# Refining a minibinder against Bartonella MCO_01188

The starting design was an 88-residue, three-helix minibinder that laid its first two helices against the UPF0235 protein MCO_01188 from Bartonella.

Target sequence: MFHKFDTNGLSLFVYLIPKASVDRIMGIESRNNGKQYLVVRLRAVPEDGKANKALIKFLAKQWKIPSSCISLKSGTTSRYKQLHFSTYLEELKQIWQSLEEHTSK

Starting design: SEEERLRRERKRLVREAFRVMREALEVAKENPAEEEKMLDLLNESYEELDSGGGVSEEEYIARLRAQIAKEEAAIREARRRAREQAAQ

Co-folded model of the target and the binder:
């Protein structure tokens, strides 16, 4: 799964594509490491943490939660990100289940 | 309506499941080995919250109640083990 229960909240695994032509959630993909990731495209450039900040703001807006509820747990300089969500756990779980159902074949 | 009642009960039980999961982890956090075992159990429970279509709301509610009971039992067992360790 591209998300799990974790200490003090939920973890979400994201594969971030920076310098894209659009800000968009692309869906769930299995990567070569056998793990599933939510693939997100952002216009933001990767330099100086701009893509990381943009990712948090984009998802906060998409899912209608405060950006203060989202932090970067790992992947500061990697496309493979682990985000931590401290609240809205029920709502986020439902949103992520819906994404999984629409991309599952 | 009955459908709305069942949806409200399901939402209440999912919130309760998360509350109990967080409590279970809090009980286990003082011992790293216990915390690791608890996280494994709780992630199994978390994945079961992803139960797919094909079951009625009533069946899903029954599964949530059973899951919460399982998590509560894990809390009791973790507390029992903590008391045993403190007595050594």
């Amino acid at each position: 799964m591209f998300h799990k229960f974790d200490t003090n909240g939920l973890s979400l695994f994201v594969y971030l594509i920076p310098k894209a032509s659009v800000d968009r959630i692309m869906g769930i993909e299995s990567r070569n490491n056998g793990k599933q990731y939510l693939v997100v495209r952002l216009r933001a450039v990767p330099e100086d943490g701009k893509a990381n900040k943009a990712l948090i703001k984009f998802l906060a807006k998409q899912w209608k939660i405060p950006s203060s509820c989202i932090s970067l747990k790992s992947g500061t300089t990697s496309r493979y990100k682990q985000l931590h969500f401290s609240t809205y756990l029920e709502e986020l779980k439902q949103i992520w289940q819906s994404l999984e159902e629409h991309t599952s074949k | 309506s009955e459908e709305e009642r069942l949806r409200r009960e399901r939402k209440r039980l999912v919130r309760e499941a998360f509350r109990v999961m967080r409590e279970a982890l809090e009980v286990a956090k003082e011992n790293p080995a216990e915390e690791e075992k608890m996280l494994d159990l709780l992630n199994e429970s978390y994945e079961e919250l992803d139960s797919g279509g094909g079951v009625s709301e009533e069946e899903y509610i029954a599964r949530l109640r059973a899951q919460i009971a399982k998590e509560e039992a894990a809390i009791r067992e973790a507390r029992r083990r903590a008391r045993e360790q403190a007595a050594q």

The binder's Tyr46 sat between a target strand (His3 to Phe5) and a target helix carrying Lys93. Binder Phe18 leaned on that helix, while binder Arg15 and Asp50 formed salt bridges with target Glu90 and Lys93, respectively.

Nothing was measured experimentally; all structures and binding effects are computational predictions. Each round made replacements in the reference, meaning the best binder so far.

## Round 1

Leu25→Glu, Leu42→His and Ser51→Met were combined. The leucines had touched target Thr7 and Phe5, respectively, while the serine grazed target Gln97. The set was predicted to be very harmful, and the binder could not be placed reliably. Polar groups may have suited the leucine sites poorly, though no replacement was isolated.

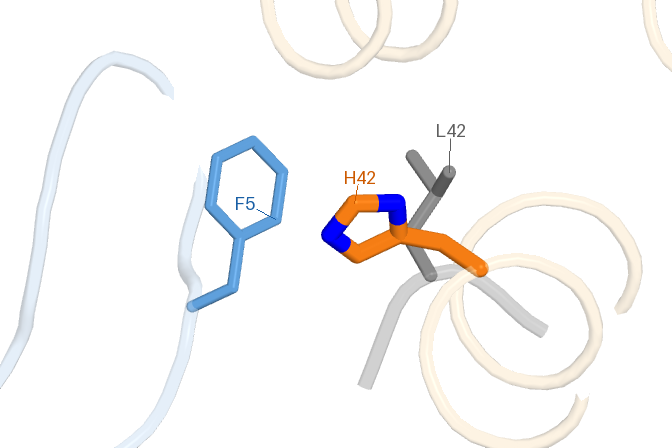
Leu42→His overlaid on the earlier pose near target Phe5, with the old side chain gray, the new one orange and target residues blue. Each close-up shows one of several predicted models, with close polar atoms joined by dashes; the discussion ignores those that don't recur across predictions.

## Round 2

Arg22→Glu reversed a charge on helix 1, where the arginine had rested against target Phe5 and Leu89. This alone was predicted to be severely harmful, leaving no dependable pose. Glutamate's shorter reach or its negative charge could have been responsible.

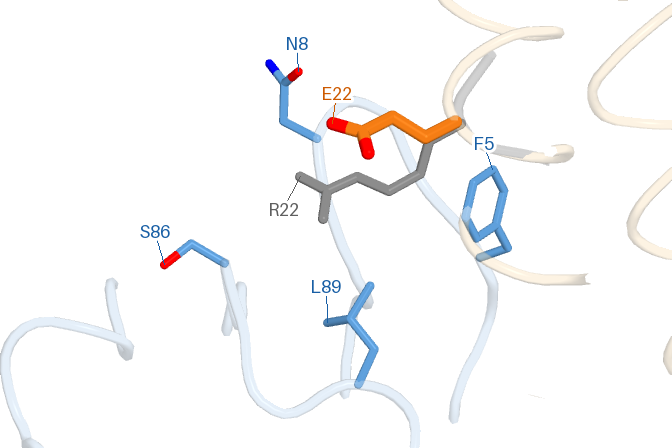
Arg22→Glu overlaid on the earlier pose, near target Phe5 and Leu89.

## Round 3

Phe18→Val, Ala33→Gly and Tyr46→Phe came next. Phe18 had contacted target Leu89, Glu90 and Lys93, Ala33 had no lasting partner, and Tyr46 hydrogen-bonded to target His3. The combination was predicted to be highly harmful, with no clear docking. A smaller side chain at 18 or a helix-loosening glycine might explain it.

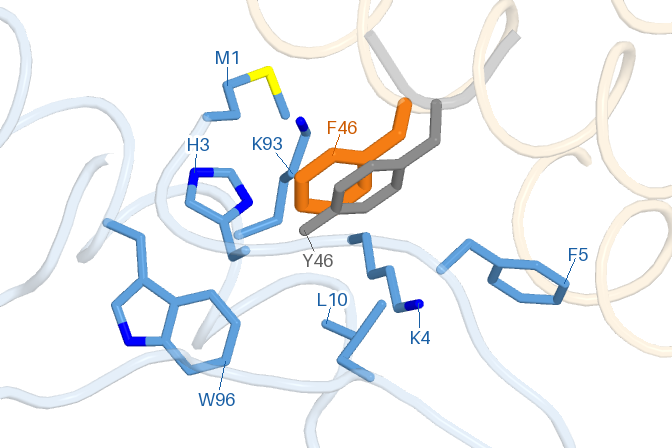
Tyr46→Phe overlaid on the earlier pose, among target His3, Phe5, Lys93 and Trp96.

## Round 4

Helix 2 received Tyr46→Phe, Asp50→Leu and Gly52→Arg. Tyr46 had bonded to target His3 and Asp50 had paired with target Lys93, while Gly52 lacked a regular contact. Together they were predicted to be helpful, and the variant became the reference.

The binder shifted. Phe46 met target His3, Phe5, Leu92 and Trp96, Leu50 lay against target Phe2, Trp96 and Leu99, and Arg52 only brushed target Glu100. Binder Val14 and Phe18 also reached Trp96, while the salt bridge to target Glu90 disappeared. Removing a hydroxyl and a carboxylate probably let this face settle onto a hydrophobic patch, but the credit belongs to the whole set.

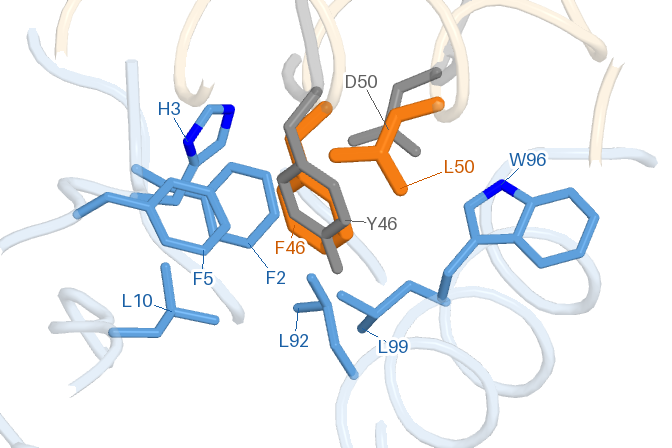
Tyr46→Phe and Asp50→Leu near target Phe2, Phe5, Leu92 and Trp96, with the old binder overlaid on the new pose.

## Round 5

Val14→Met, Glu35→Asp and Phe46→Leu were tried together. Val14 and Phe46 had shared target Trp96, and Glu35 touched target Thr7. Predicted to be very harmful, the trio yielded no trustworthy pose. Losing the central aromatic ring was one plausible cause.

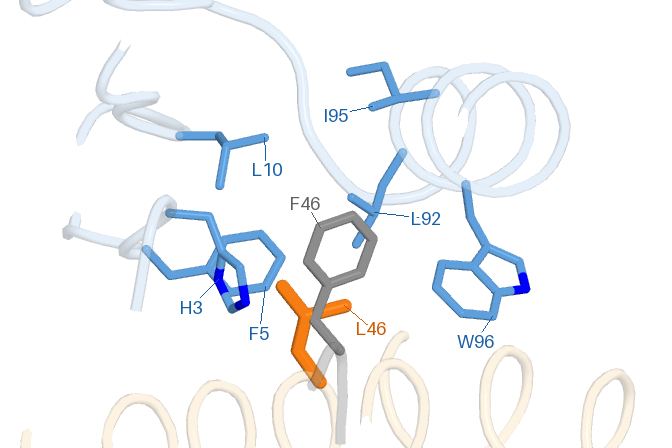
Phe46→Leu among target His3, Phe5, Leu92 and Trp96.

## Round 6

Tyr60→Arg altered a helix 3 residue that only skimmed target Trp96. It was predicted to be strongly harmful. Arg60 found no lasting partner, and the binder moved: its Val14 and Phe18 left Trp96, and Phe18 returned to target Leu89 and Glu90. Direct contacts hardly explain this; the tyrosine may have supported the binder's own helical packing.

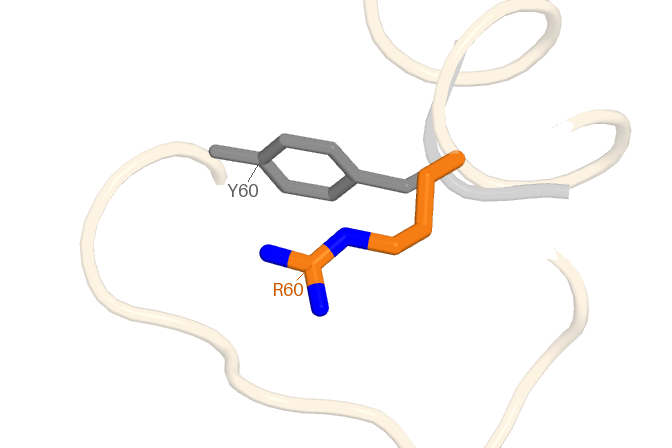
Tyr60→Arg, with the old binder overlaid on the new pose and no target residue near enough to draw.

## Round 7

This round joined Phe18→Glu, Leu50→Met and Gly53→Asn. Phe18 and Leu50 had both contacted target Trp96, while Gly53 lay just within reach of target Thr103 and Ser104. The result was predicted to be very harmful, and the binder's placement became uncertain. Burying a charge at 18 was probably costly, though the other replacements may have contributed.

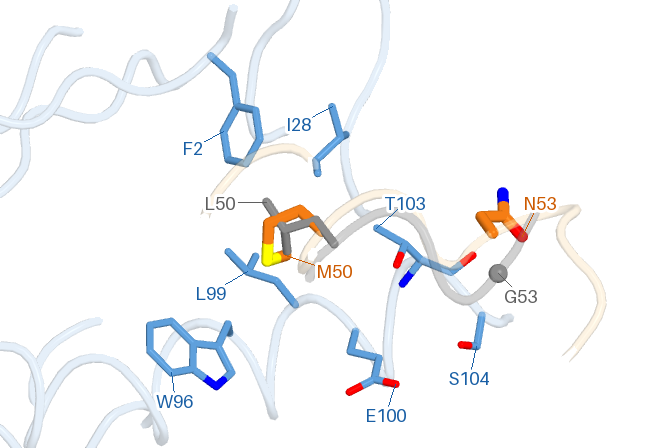
Leu50→Met and Gly53→Asn near target Phe2, Trp96, Thr103 and Ser104.

## Round 8

Glu47→Ser shortened a helix 2 residue that had touched target Met1 and hydrogen-bonded to target His3. The replacement was predicted to be helpful and was carried forward. Ser47 kept a bond to His3 and gave up Met1. A small, neutral side chain may have provided that bond without the cost of immobilizing a long, charged one.

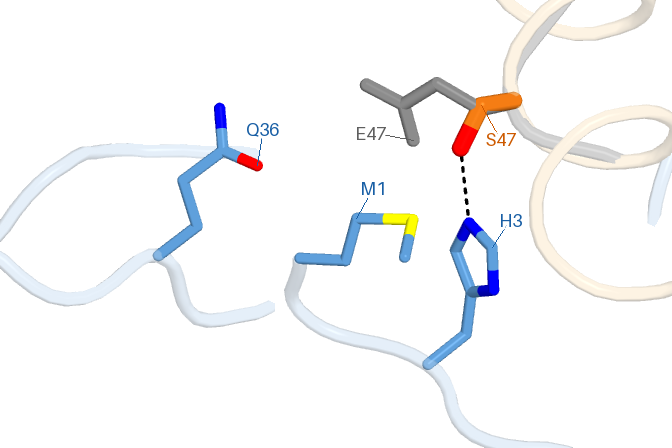
Glu47→Ser beside target Met1, His3 and Gln36.

## Round 9

Leu50→Asn changed the residue nestled among target Phe2, Trp96 and Leu99. It was predicted to be severely harmful, and no convincing complex emerged. Asparagine is close to leucine in size, so its polar amide was the likely problem in this greasy site.

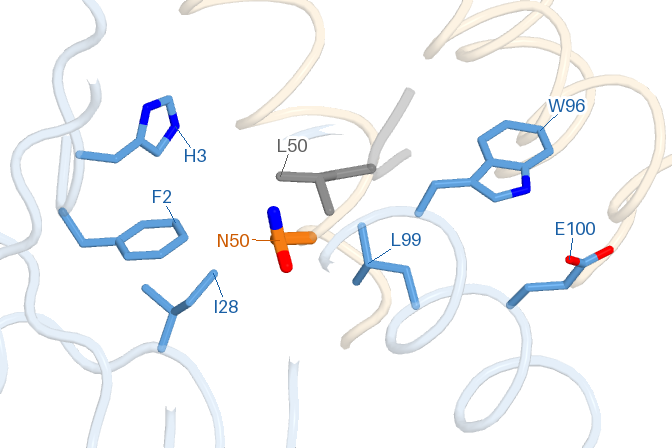
Leu50→Asn among target Phe2, Trp96 and Leu99.

## Round 10

Phe46→Trp enlarged the ring lying against target His3, Phe5, Leu92 and Trp96. The larger ring was predicted to be highly harmful. Trp46 hydrogen-bonded to His3 and reached target Leu10 and Lys93, but lost Leu92. The pose shifted, taking binder Val14 and Phe18 off Trp96. Extra bulk apparently bought local contacts at the expense of the overall fit.

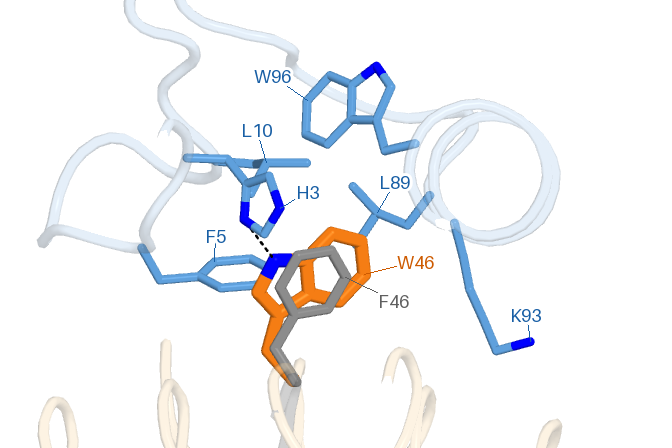
Phe46→Trp near target His3, Phe5, Lys93 and Trp96, with the old binder overlaid on the new pose.

## Round 11

Leu50→Met was now tested alone, at the site facing target Phe2, Trp96 and Leu99. This was predicted to be very harmful. Methionine retained Phe2 and Leu99 but lost Trp96, suggesting that leucine's branched shape mattered as well as its hydrophobicity.

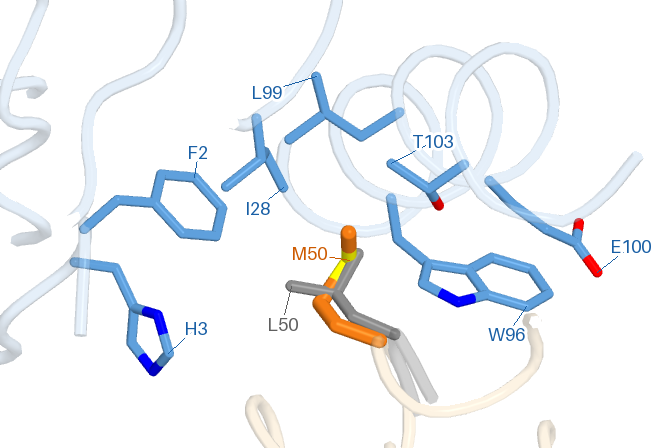
Leu50→Met among target Phe2, Trp96 and Leu99.

## Round 12

Arg22→Met, Lys29→Thr and Glu35→Tyr replaced charged residues. Arg22 had leaned on target Leu89, and the others on target Thr7. The group was predicted to be strongly harmful and gave no settled pose. Altered shapes or charges may have disturbed this edge of the interface, but the cause remained unresolved.

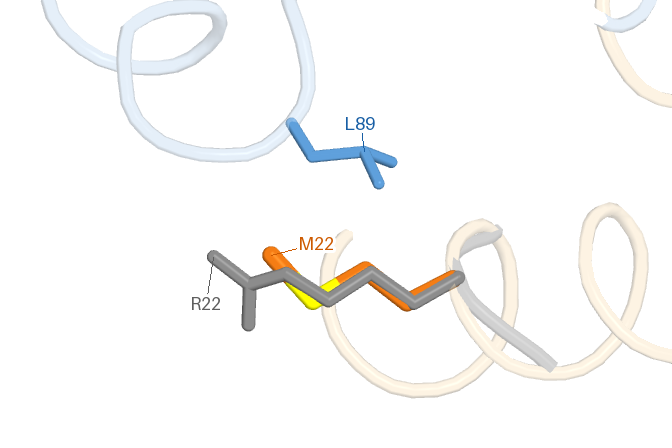
Arg22→Met overlaid on the earlier pose, beside target Leu89.

## Round 13

Leu39→Arg, Leu49→Met and Leu50→Phe all fell on helix 2. Leu39 had covered target Phe5, Asp6 and Thr7, while the other leucines touched target Trp96. Jointly they were predicted to be very harmful, with no reliable placement. Either a charge at 39 or crowding at 50 could have spoiled the fit.

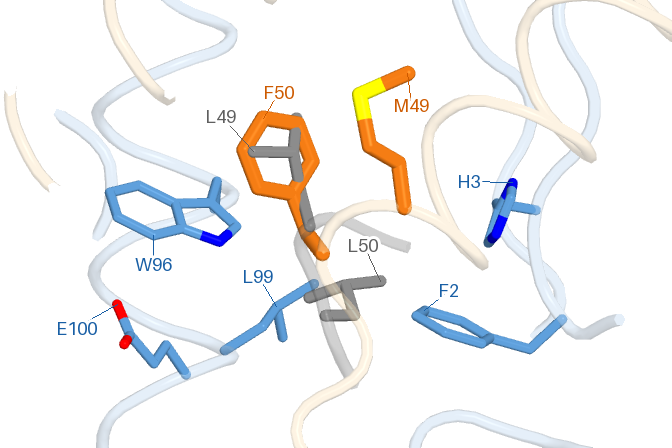
Leu50→Phe and Leu49→Met overlaid on the earlier pose, near target Phe2, Trp96 and Leu99.

## Round 14

Leu49→Glu changed a residue that both rested on target Trp96 and made a backbone hydrogen bond with it. The replacement was predicted to be severely harmful, leaving the complex poorly defined. Glutamate has the same backbone groups, so the likelier fault was a charged side chain beside the tryptophan ring.

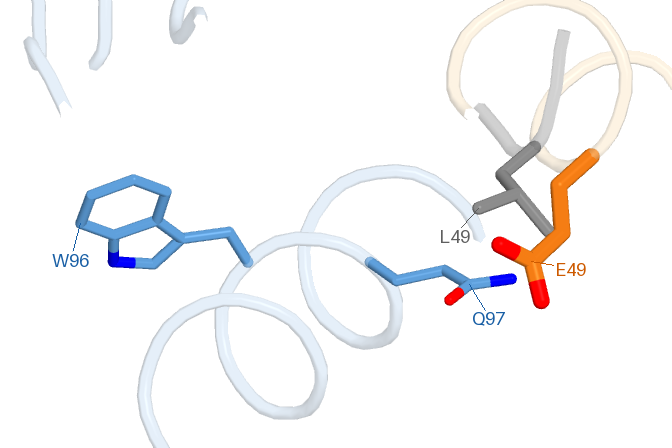
Leu49→Glu beside target Trp96 and Gln97.

## Round 15

Asn43→Trp replaced a helix 2 residue that touched target Met1, Lys4 and Phe5 and hydrogen-bonded to the Phe5 backbone. Tryptophan was predicted to be highly harmful here, and no credible pose remained. A compact amide suits a strand's exposed edge, and the bulky indole probably could not reproduce that geometry.

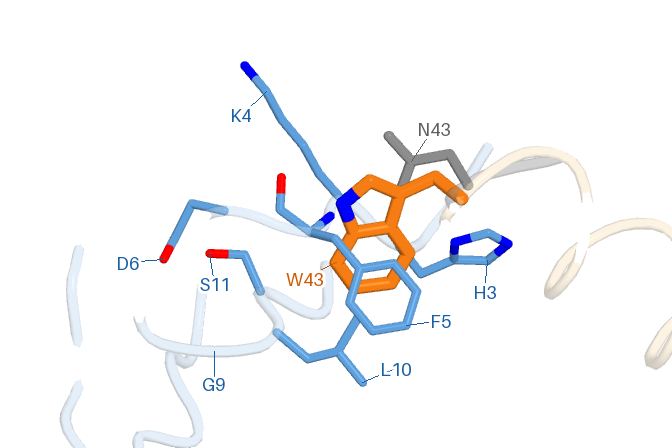
Asn43→Trp overlaid on the earlier pose, near target Lys4, Phe5 and Asp6.

## Round 16

Leu25→Met on helix 1 accompanied Ile75→Val and Glu84→Ala on helix 3. Leu25 had touched target Thr7, Tyr88 and Leu89; the others had no persistent target contact. The set was predicted to be helpful and became the reference.

Met25 kept only Thr7, binder Phe18 gained target Leu89, and Val75 and Ala84 stayed out of the interface. Subtle repacking may have helped, but the contacts do not show which replacement mattered.

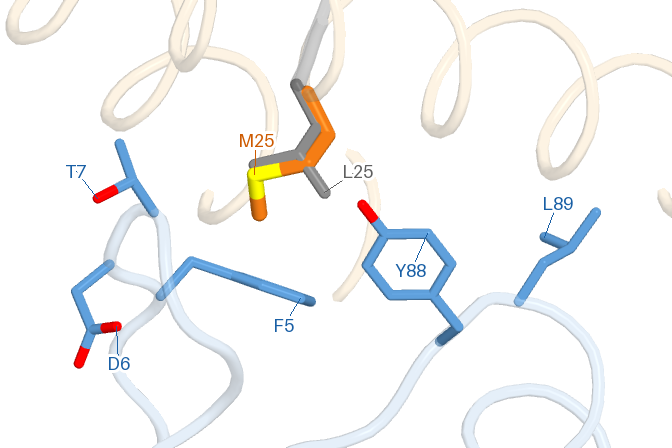
Leu25→Met near target Thr7, Tyr88 and Leu89.

## Round 17

Arg22→Gly, Phe46→Met and Leu49→His followed. Arg22 had contacted target Leu89, and Phe46 and Leu49 both met target Trp96. These were predicted to be very harmful together. Gly22 scarcely reached Leu89, and Met46 kept target His3, Phe5 and Leu10 but lost Leu92 and Trp96. Binder His49 and Met21 touched Trp96, while Val14 and Leu50 no longer did. A poorer fit around the target helix was the probable cost.

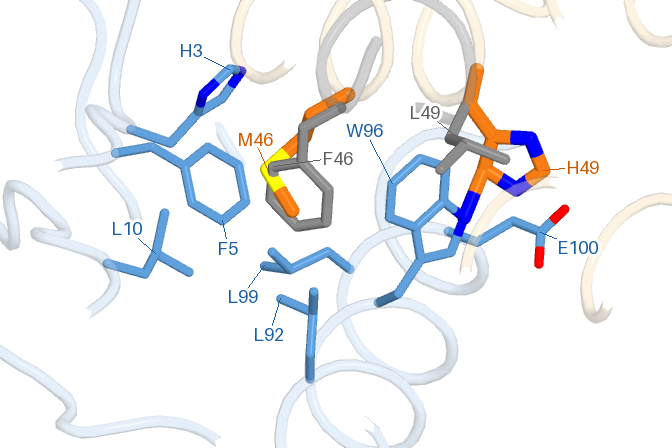
Phe46→Met and Leu49→His near target Phe5, Leu92 and Trp96.

## Round 18

Met21→Trp, Met25→His and Phe46→Thr were combined. Met21 and Phe46 had both touched target Phe5, and Met25 touched target Thr7. The changes were predicted to be strongly harmful, and docking became unreliable. Threonine may have underfilled the central site, or tryptophan may have crowded Phe5.

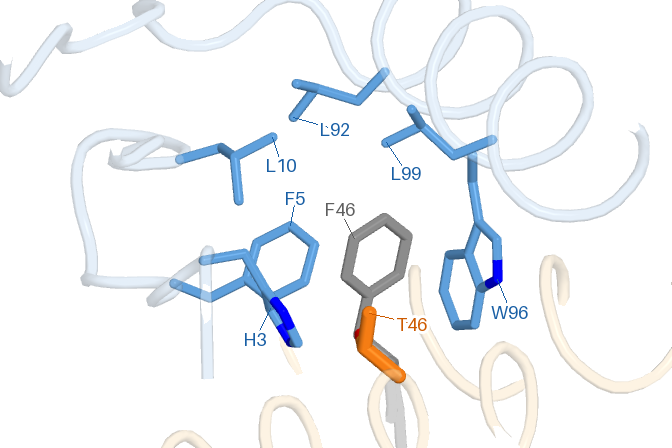
Phe46→Thr among target Phe5, Leu10, Leu92 and Trp96.

## Round 19

Lys29→Tyr changed a helix 1 residue that lay against target Thr7 and hydrogen-bonded to target Tyr88. On its own it was predicted to be very harmful, with no well-defined pose. The rigid ring probably could not mimic lysine's flexible reach to Tyr88.

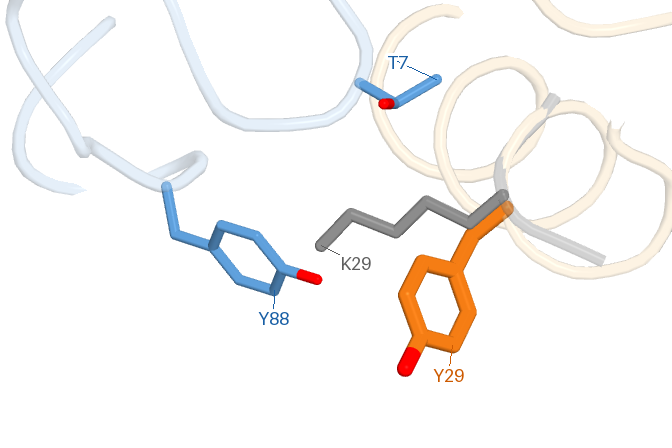
Lys29→Tyr overlaid on the earlier pose, beside target Thr7 and Tyr88.

## The final design and what the target favors

The best design came from round 16 and was predicted to be far better than the start. It carried Leu25→Met, Tyr46→Phe, Glu47→Ser, Asp50→Leu, Gly52→Arg, Ile75→Val and Glu84→Ala.

Final design: SEEERLRRERKRLVREAFRVMREAMEVAKENPAEEEKMLDLLNESFSELLSRGGVSEEEYIARLRAQIAKEEAAVREARRRARAQAAQ

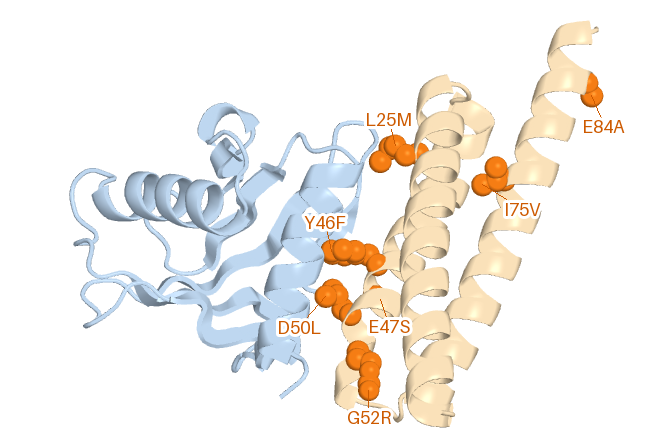
The final complex, with the target pale blue, the binder pale orange and side chains that differ from the start as orange spheres.

The predictions favored a closely fitted hydrophobic center, with binder Val14, Phe18, Phe46, Leu49 and Leu50 gathered around target Trp96. Shape mattered: position 46 preferred phenylalanine to tryptophan for spanning the target's strand and helix, and position 50 preferred leucine even to methionine. Binder Met21, Leu39 and Leu42 extended the nonpolar surface over target Phe5.

Around that center, the favored binder placed compact polar residues along the strand, Asn43 at the target Phe5 backbone and Ser47 at target His3. It also kept long, basic side chains on helix 1, Arg22 against target Leu89 and Lys29 bonded to target Tyr88.

The predictions argued against a negative charge at binder positions 22 or 49, a polar residue at 50, and bulky rings at 29 or 43. They also favored keeping binder Tyr60 despite its marginal contact, and avoiding replacements that drew the hydrophobic center away from target Trp96.